# Shaping a nanobody against a DUF2442 protein

The target is a DUF2442 domain-containing protein from Dyadobacter, possibly just one domain of it.

Target sequence: MIDIADDLDRMILDSGLQIRHFGFARDLDLALFILTNKRVITRSLSSFPDLKKAEDYDLDQYRISEMGIHWPELDVDISLRGLLQEEKVLTK

The site spans several strands and neighbouring helices, mixing hydrophobic and charged side chains. The binder is a nanobody of 125 residues, numbered sequentially along the chain rather than by an antibody scheme.

Starting design: DVQLVESGGGLVQPGGSLRLSCAASGRTFSTNTMGWFRQAPGKEREFVVAITWSGDTLDAVSLEGRFTISRDNAKNTVYLQINSLRPEDTAVYYCASLGLPSPGERFPPVISSYWGQGTLVTVSS

This is the structural model for those sequences.
């Protein structure tokens, strides 16, 4: 069970957990963030308007960091901590 | 060109188990990553699990491992075993083809080109 605040940051740091891949399905409004431990976080693509309106080619132009996923050409940065905070399983 | 047909949904009591099936037709099953998604009433569709043709799996962070995927390539069928069912598992479950892995990768970019019509699972409270 993970306390969201400092314990989440500590867990990410200690485990080396990162985003590895990003995928999407526009027809179902899906954004999938695939993590280094083979777990997947699902969000609606619409919750990221600048990603939703971008062309597929531009959505493939992302970079991974220890802190999250970044689209420099779209000026979008999404933090792994932020994604994990919103997961119901991590609120315990 | 592929068709996916889900079956096995129904009404179950909390704590029960259910196995869903997804029969695939067309040429893509044996080389594609297959996955399961679900959509509860009034909610967005969410990823559940996926399995590559070689048997490697991806699991949703939100679902805590109660969902097990397997495949039978001889029958072109993917199965979803759902254990310890809870009322919040009530949803339409969709089978999907997620595409091929890139060379040298174990897991593909997630791009779904084909979906089934879904099978309803209702967990009574």
């Amino acid at each position: 069970m993970i306390d969201i605040a400092d314990d989440l940051d500590r867990m990410i740091l200690d485990s080396g957990l990162q985003i590895r891949h990003f995928g999407f399905a526009r027809d179902l409004d899906l954004a999938l963030f695939i993590l280094t431990n083979k777990r997947v976080i699902t969000r609606s693509l619409s919750s990221f308007p600048d990603l939703k309106k971008a062309e597929d080619y531009d959505l493939d132009q992302y970079r991974i960091s220890e802190m999250g996923i970044h689209w420099p050409e779209l000026d979008v940065d999404i933090s792994l901590r932020g994604l994990l905070q919103e997961e119901k399983v991590l609120t315990k | 060109d592929v068709q996916l047909v889900e079956s096995g949904g129904g009404l179950v009591q909390p704590g029960g188990s259910l196995r869903l099936s997804c029969a695939a037709s067309g040429r893509t099953f044996s080389t594609n990553t297959m996955g399961w998604f679900r959509q509860a009433p009034g909610k967005e569709r969410e990823f559940v699990v996926a399995i590559t043709w070689s048997g490697d799996t991806l699991d949703a962070v939100s679902l805590e491992g109660r969902f097990t995927i397997s495949r039978d390539n001889a029958k072109n069928t993917v199965y979803l075993q759902i254990n310890s069912l809870r009322p919040e598992d009530t949803a339409v479950y969709y089978c999907a083809s997620l595409g091929l892995p890139s060379p040298g990768e174990r897991f593909p970019p997630v791009i779904s080109s084909y979906w089934g019509q879904g099978t309803l699972v209702t967990v009574s409270s």

Every structure and binding effect here comes from computational prediction, not experiment.

At the start, binder Asp59 and Val61 pair their backbones with the strand running from target Lys38 to Val40. Binder Leu58 rests on target Ile34, Lys38 and Val40, while framework residues Phe37, Phe47 and Trp115 cover target Leu30, Val40 and Leu28, respectively. This design is the first lead. All swaps are in the binder, and target residues are always marked as such.

## S102R and I111S

In CDR3, Ser102 has no lasting contact and Ile111 brushes target Phe24. What happens if one gains a charge and the other shrinks?

Result: The pair is predicted to destabilize the complex and is dropped. The candidate cannot be placed reliably on the target. Losing a hydrophobic side chain near target Phe24 may matter, but neither swap is isolated.

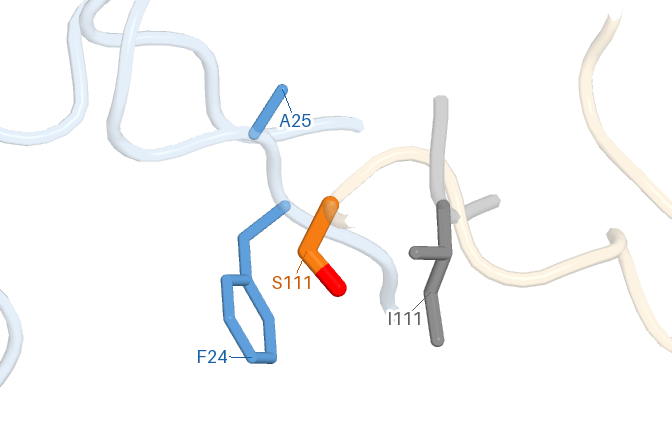
I111S near target Phe24 and Ala25, with the old side chain in gray, the new one in orange and target residues in blue. Dashes in these pictures mark polar contacts in a single prediction; the text counts only contacts that most of the models share.

## L100I and F107R

Leu100 makes no steady contact, and Phe107 grazes target His21. How do an isoleucine and an arginine compare?

Result: Together they are predicted to be beneficial, and this candidate becomes the current lead. Ile100 lightly touches target His21 and Ile34, and Arg107 approaches target Asp60. Binder Pro103, Pro108 and Pro109 gain contacts with target His21, Asp56 and Phe22, respectively, while Phe47 leaves target Leu32. The gain may come from a better-seated CDR3.

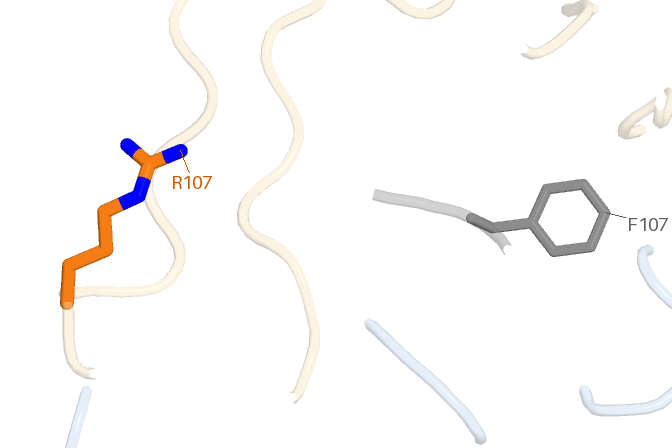
F107R, with no target residue close enough to be drawn.

## S112K

Ser112 in CDR3 has no regular partner on the target. Is it free to become lysine?

Result: The swap is predicted to be deleterious, so serine stays. Lys112 finds no partner either, but the binder repositions, and Pro103 and Pro108 lose their new contacts. The cost therefore seems indirect.

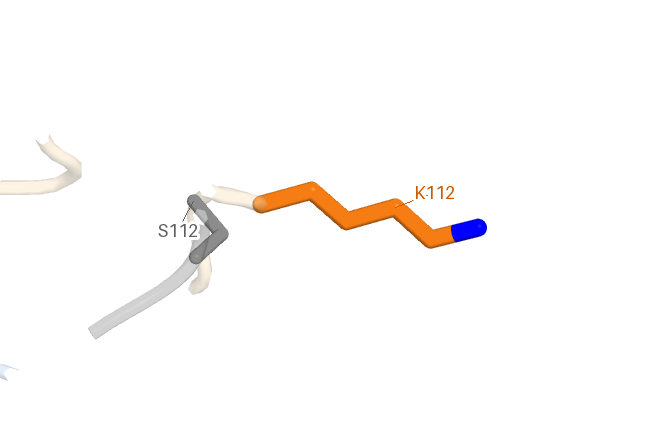
S112K, with no target residue within drawing range.

## T57I

Thr57 in CDR2 only skims target Lys38. Does a more hydrophobic side chain change anything?

Result: The predicted effect is neutral, and the current lead stands. Ile57 skims the same lysine, suggesting that this side chain contributes little to the interface.

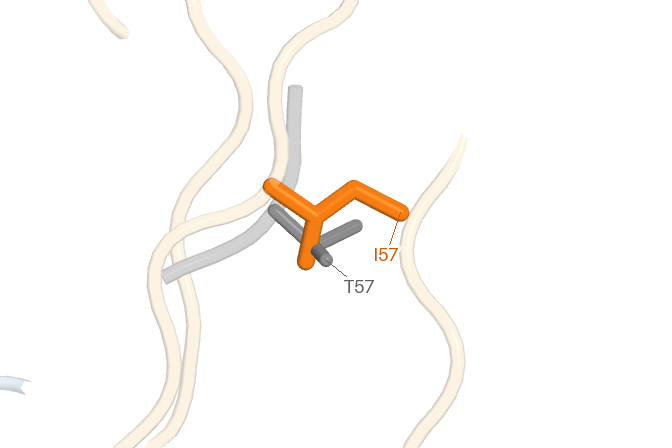
T57I, with no target residue near enough to show.

## D56R, S102A, P108D and P109A

Binder Asp56 forms a salt bridge with target Lys38, Ser102 brushes target His21, and Pro108 meets target Asp56. Pro109 lies against target Phe22, Phe24, Leu59 and Asp60, with a backbone hydrogen bond to target Phe24. What follows from changing all four?

Result: The set is predicted to destabilize the complex severely and is discarded. No dependable binding arrangement emerges. Arg56 would face a lysine and Asp108 an aspartate, so repulsion is plausible, though the loss of the prolines could also contribute.

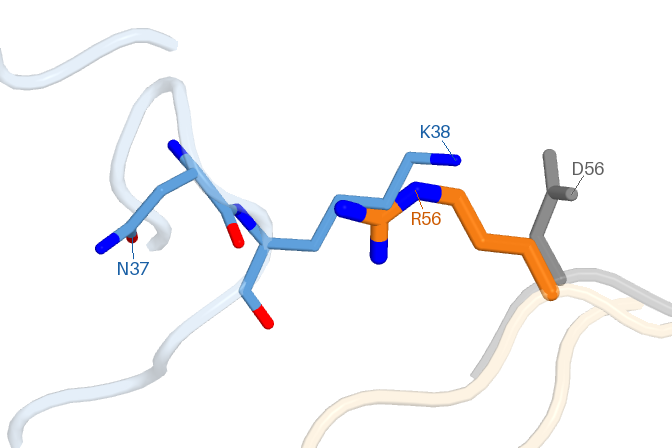
D56R beside target Asn37 and Lys38.

## D56E

Binder Asp56 still pairs with target Lys38. What does the same charge do on a side chain one carbon longer?

Result: This swap is predicted to stabilize the complex and joins the current lead. Glu56 forms a salt bridge with target Arg20 while lying against target Lys38. The extra reach probably lets it engage both basic residues. In CDR3, Pro101 gains contact with target His21 as Pro103 loses it, and Pro108 and Pro109 each give up a contact.

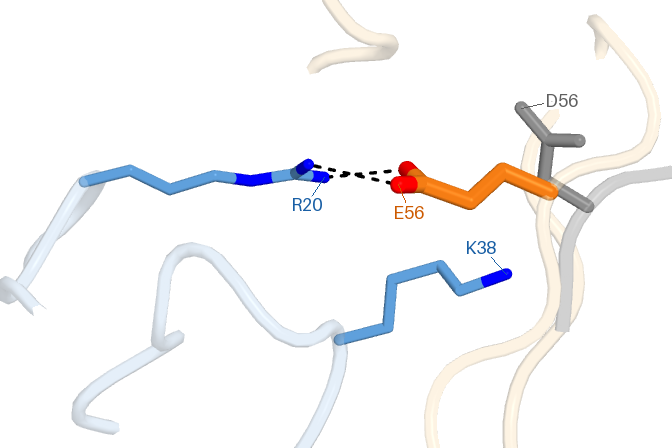
D56E with target Arg20 and Lys38.

## T57V, L58P, P103R and R107K

Leu58 sits against target Ile34 and Lys38. Thr57, Pro103 and Arg107 only graze target Lys38, Arg20 and His21, respectively. How does the interface take these four swaps?

Result: They are predicted to be strongly deleterious, and none is kept. The binder has no credible placement. L58P is a reasonable suspect, since proline lacks leucine's reach and backbone NH and could distort the adjoining strand pairing. Arg103 might also repel target Arg20.

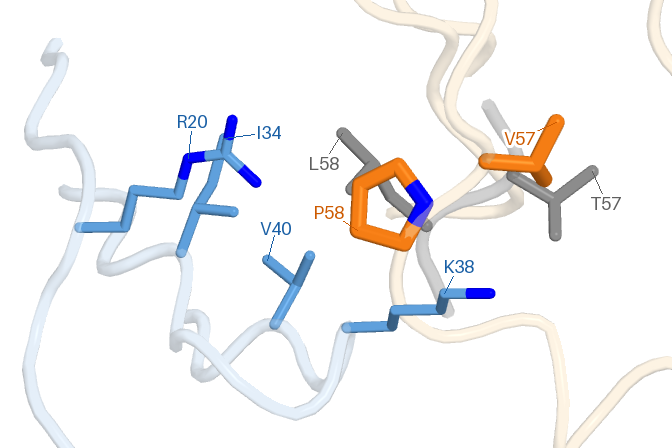
L58P and T57V near target Arg20, Ile34, Lys38 and Val40.

## S102P

Ser102 has no persistent contact in the current lead. What does a rigid proline do here?

Result: Predicted stability is essentially unchanged, so the swap is not adopted. Pro102 brushes target Arg20 and His21, Pro103 settles against target Arg20, and Glu105 gains a backbone hydrogen bond to target His21. These added contacts bring no clear benefit.

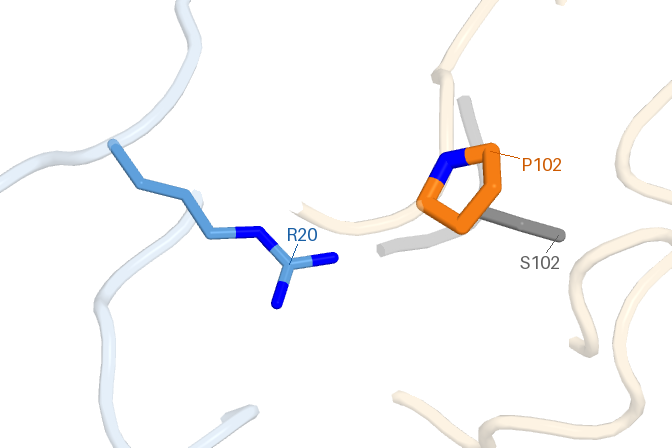
S102P near target Arg20.

## W53S and D59L

Trp53 does not engage the target. Asp59 makes backbone hydrogen bonds with target Lys38 and Val40, and a salt bridge with target Arg39. How much do the ring and the charge matter?

Result: The pair is predicted to be neutral and is set aside. Ser53 remains uninvolved. Leu59 keeps the backbone bonds and leans on target Arg39, to which it and Leu63 gain backbone hydrogen bonds. The salt bridge appears dispensable, perhaps because these contacts compensate.

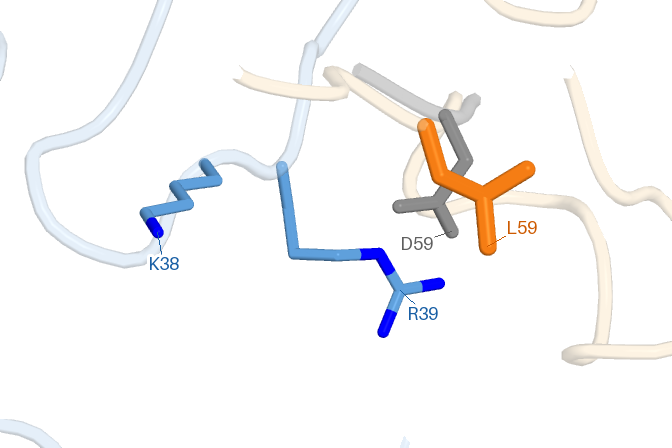
D59L beside target Lys38 and Arg39.

## D59L, P108N, P109D and I111K

Asp59 holds the contacts just described, and Pro108 grazes target His21 and Asp60. Pro109 touches target Phe22, Phe24, Asp60 and Tyr62, while Ile111 covers target Gly23, Phe24 and Leu32. Both also form backbone hydrogen bonds with target Phe24. What if these three CDR3 residues turn polar alongside D59L?

Result: The combination is predicted to stabilize the complex, making it the current lead. Asn108, Asp109 and Lys111 have no lasting contacts, and the binder sits differently. Ile100 now reaches target Gly23, Leu58 reaches target Val40, and Leu63 gains a backbone hydrogen bond to target Arg39. Leu59 preserves the strand pairing. The new fit may outweigh the lost contacts, but no single swap can take the credit.

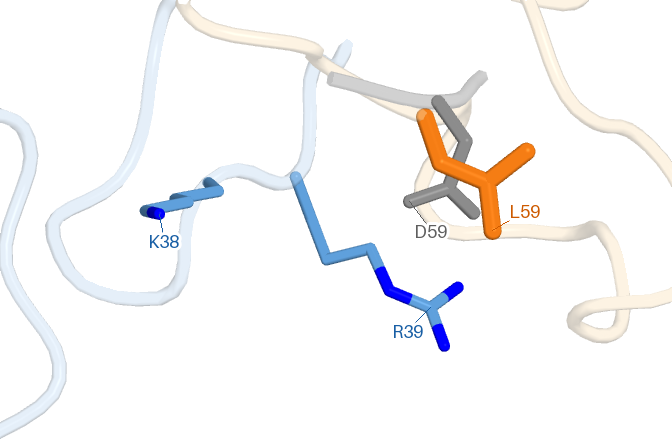
D59L with target Lys38 and Arg39.

## I100F, P103L, R107N and Y114A

Ile100 now covers target Gly23, Phe24 and Leu32, and Pro103 rests on target His21. Arg107 lies along target Phe24 and Asp56 and forms a salt bridge with target Asp60. Tyr114 skims target Leu28. Where do these four swaps leave the complex?

Result: Their net effect is predicted to be neutral, and the current lead remains. Phe100 keeps target Gly23 and Leu32, Leu103 adds target Ile34, and Ala114 still skims target Leu28. Asn107 hydrogen-bonds to target Asp60 and the backbone of target Phe22 and Phe24. Such gains may offset the salt bridges lost at binder positions 107 and 56.

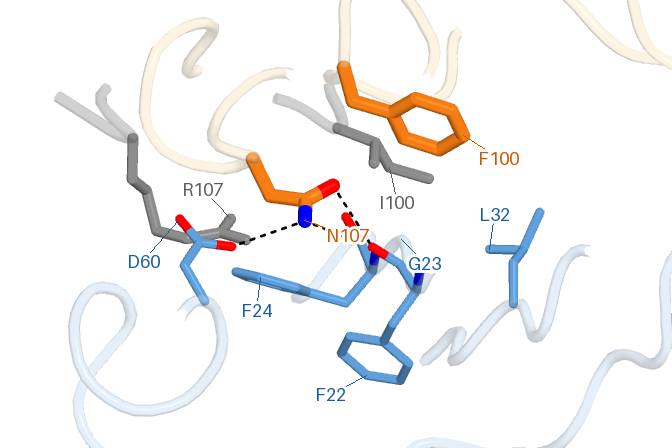
R107N and I100F among target Phe22, Gly23, Phe24, Leu32 and Asp60.

## W53S, S102P, V110K and S112K

Trp53, Ser102 and Val110 lack steady contacts, and Ser112 just reaches target Asp27. What comes of changing these peripheral positions together?

Result: The candidate is predicted to be beneficial and takes over as the current lead. Ser53 and Lys110 stay clear of the target, Pro102 brushes target His21, and Lys112 grazes target Asp27. Ser113 gains a backbone hydrogen bond to target Asp27, although Asp109 comes close to the like-charged target Asp56.

The contacts explain this only partly. Proline may steady the loop, and the lysines may suit the acidic surroundings. S112K alone was predicted to be deleterious earlier, so its effect may depend on the rest of CDR3.

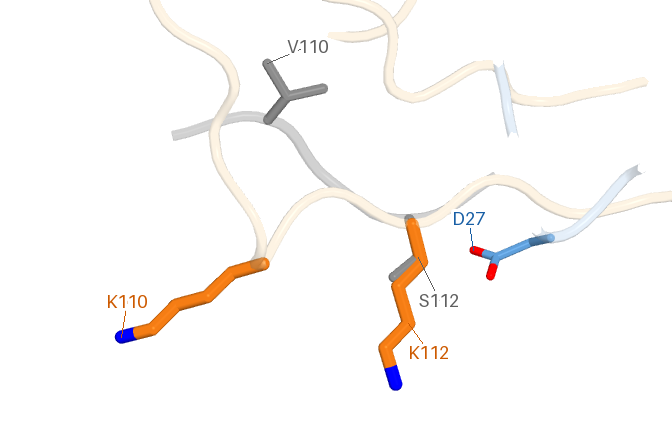
S112K and V110K, shown with target Asp27.

## L58W, L59D, P103T and R107W

Leu58 covers target Ile34, Lys38 and Val40, Leu59 pairs with the target strand, and Pro103 meets target His21. Arg107 touches target Phe24 and Asp56 and bridges to target Asp60. How do two tryptophans and two polar residues fare?

Result: A large destabilization is predicted, so the swaps are rejected. The model finds no trustworthy way to seat the binder. Aspartate served at position 59 in earlier leads, which makes the bulky tryptophans likelier culprits, though nothing is isolated.

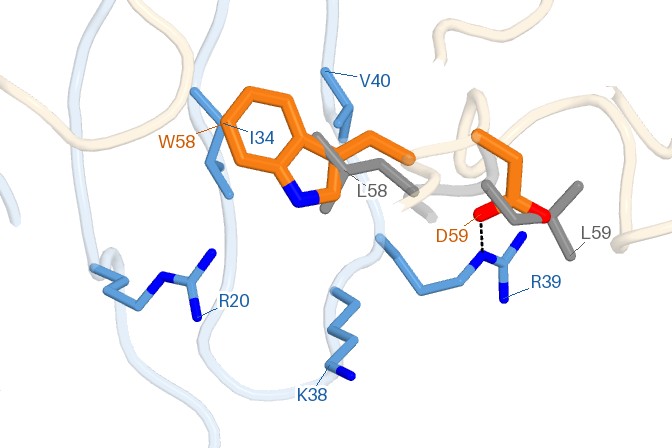
L58W and L59D near target Arg20, Ile34, Lys38, Arg39 and Val40.

## L58S, P103R, R107T and S113A

Leu58, Pro103 and Arg107 have those same partners. Ser113 touches target Leu28 and makes a backbone hydrogen bond with target Asp27. What do three smaller residues and a new arginine bring?

Result: This set is predicted to be highly deleterious, leaving the current lead in place. The binding geometry is left uncertain. Ser58 would probably uncover the hydrophobic patch, and Thr107 cannot form a salt bridge, but the other swaps may share the blame.

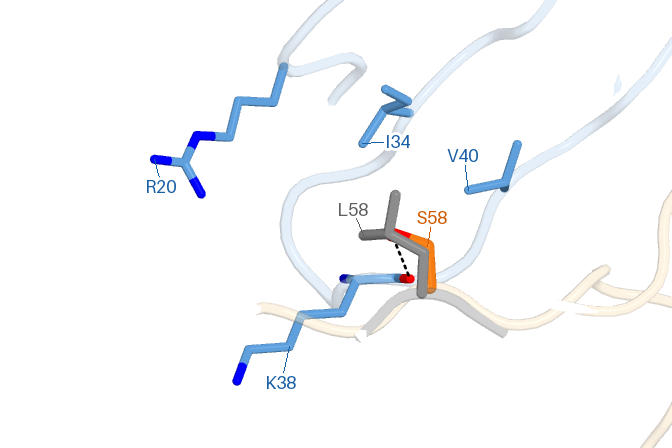
L58S near target Arg20, Ile34, Lys38 and Val40.

## L59Q

Leu59 leans on target Arg39 and pairs its backbone with target Lys38 and Val40. Does a polar side chain make a difference?

Result: The swap is predicted to be neutral, and leucine stays. Gln59 loses the contact with target Arg39 but keeps the backbone bonds. With aspartate, leucine and glutamine all accommodated, the main chain seems to do the work here.

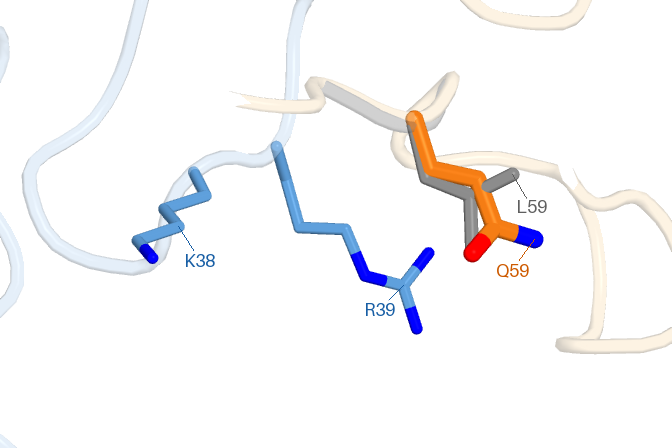
L59Q beside target Lys38 and Arg39.

## T57Q, L58W, K112N and S113V

Thr57 grazes target Lys38, and Leu58 covers target Ile34, Lys38 and Val40. Lys112 grazes target Asp27, while Ser113 bonds to that aspartate and touches target Leu28. What is the balance of these four swaps?

Result: They are predicted to destabilize the complex and are not carried forward. Gln57 still grazes target Lys38, but Trp58 trades it for target His21. Asn112 loses contact, and Val113 meets target Ala25 and Leu28 without the hydrogen bond. Ile100 also leaves target Phe24, and Trp115 leaves target Leu30. These losses seem to outweigh new contacts made by Phe37, Phe47 and Leu59.

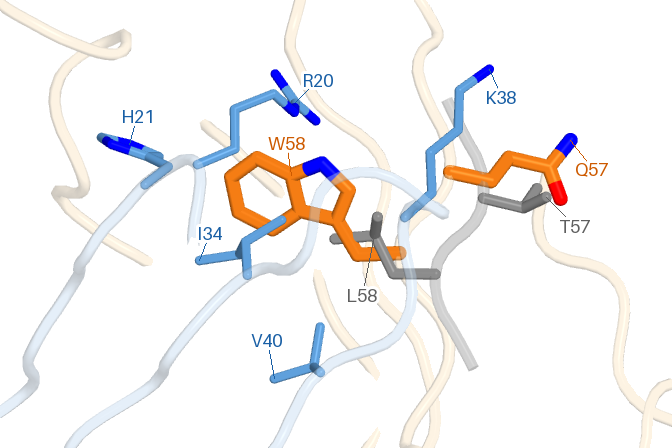
L58W and T57Q near target Arg20, His21, Ile34, Lys38 and Val40.

## What this target wants

The best design carries W53S, D56E, D59L, L100I, S102P, F107R, P108N, P109D, V110K, I111K and S112K. It is predicted to form a far more stable complex than the starting design, with a confidently modelled interface.

Final design: DVQLVESGGGLVQPGGSLRLSCAASGRTFSTNTMGWFRQAPGKEREFVVAITSSGETLLAVSLEGRFTISRDNAKNTVYLQINSLRPEDTAVYYCASLGIPPPGERRNDKKKSYWGQGTLVTVSS

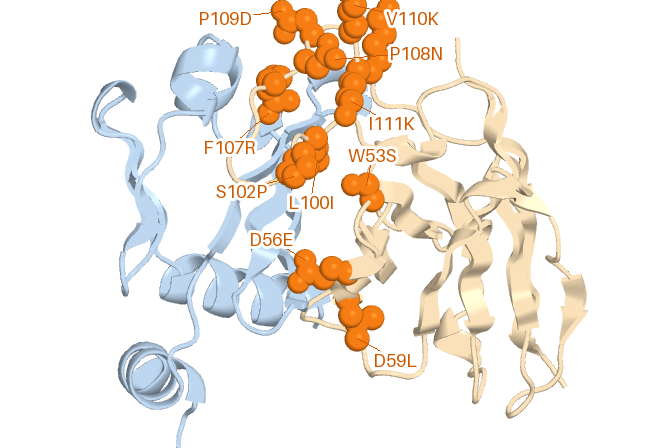
The final complex, with the target in pale blue, the binder in pale orange and side chains that differ from the start as orange spheres.

The predictions favor backbone pairing between binder positions 59 and 61 and the strand from target Lys38 to Val40, with some freedom in the side chain at 59. Beside it, they favor glutamate at binder position 56, reaching target Arg20 and Lys38, and leucine at 58, over target Ile34 and Val40. Framework residues Phe37, Phe47 and Trp115 provide aromatic cover for target Leu28, Leu30 and Val40.

In CDR3, the predictions favor a hydrophobic residue at 100 against target Gly23 and Leu32, and proline at 103 against target His21, with leucine tolerated in one combination. Position 107 suits a hydrogen-bond donor that reaches target Asp60, such as arginine or, in that same combination, asparagine. Ser113 adds a backbone bond to target Asp27, and positions 108 to 112 can be polar when changed in suitable combinations.

The predictions argue against a positive charge at 56, arginine at 103, and proline, serine or tryptophan at 58, although each was tried only alongside other swaps.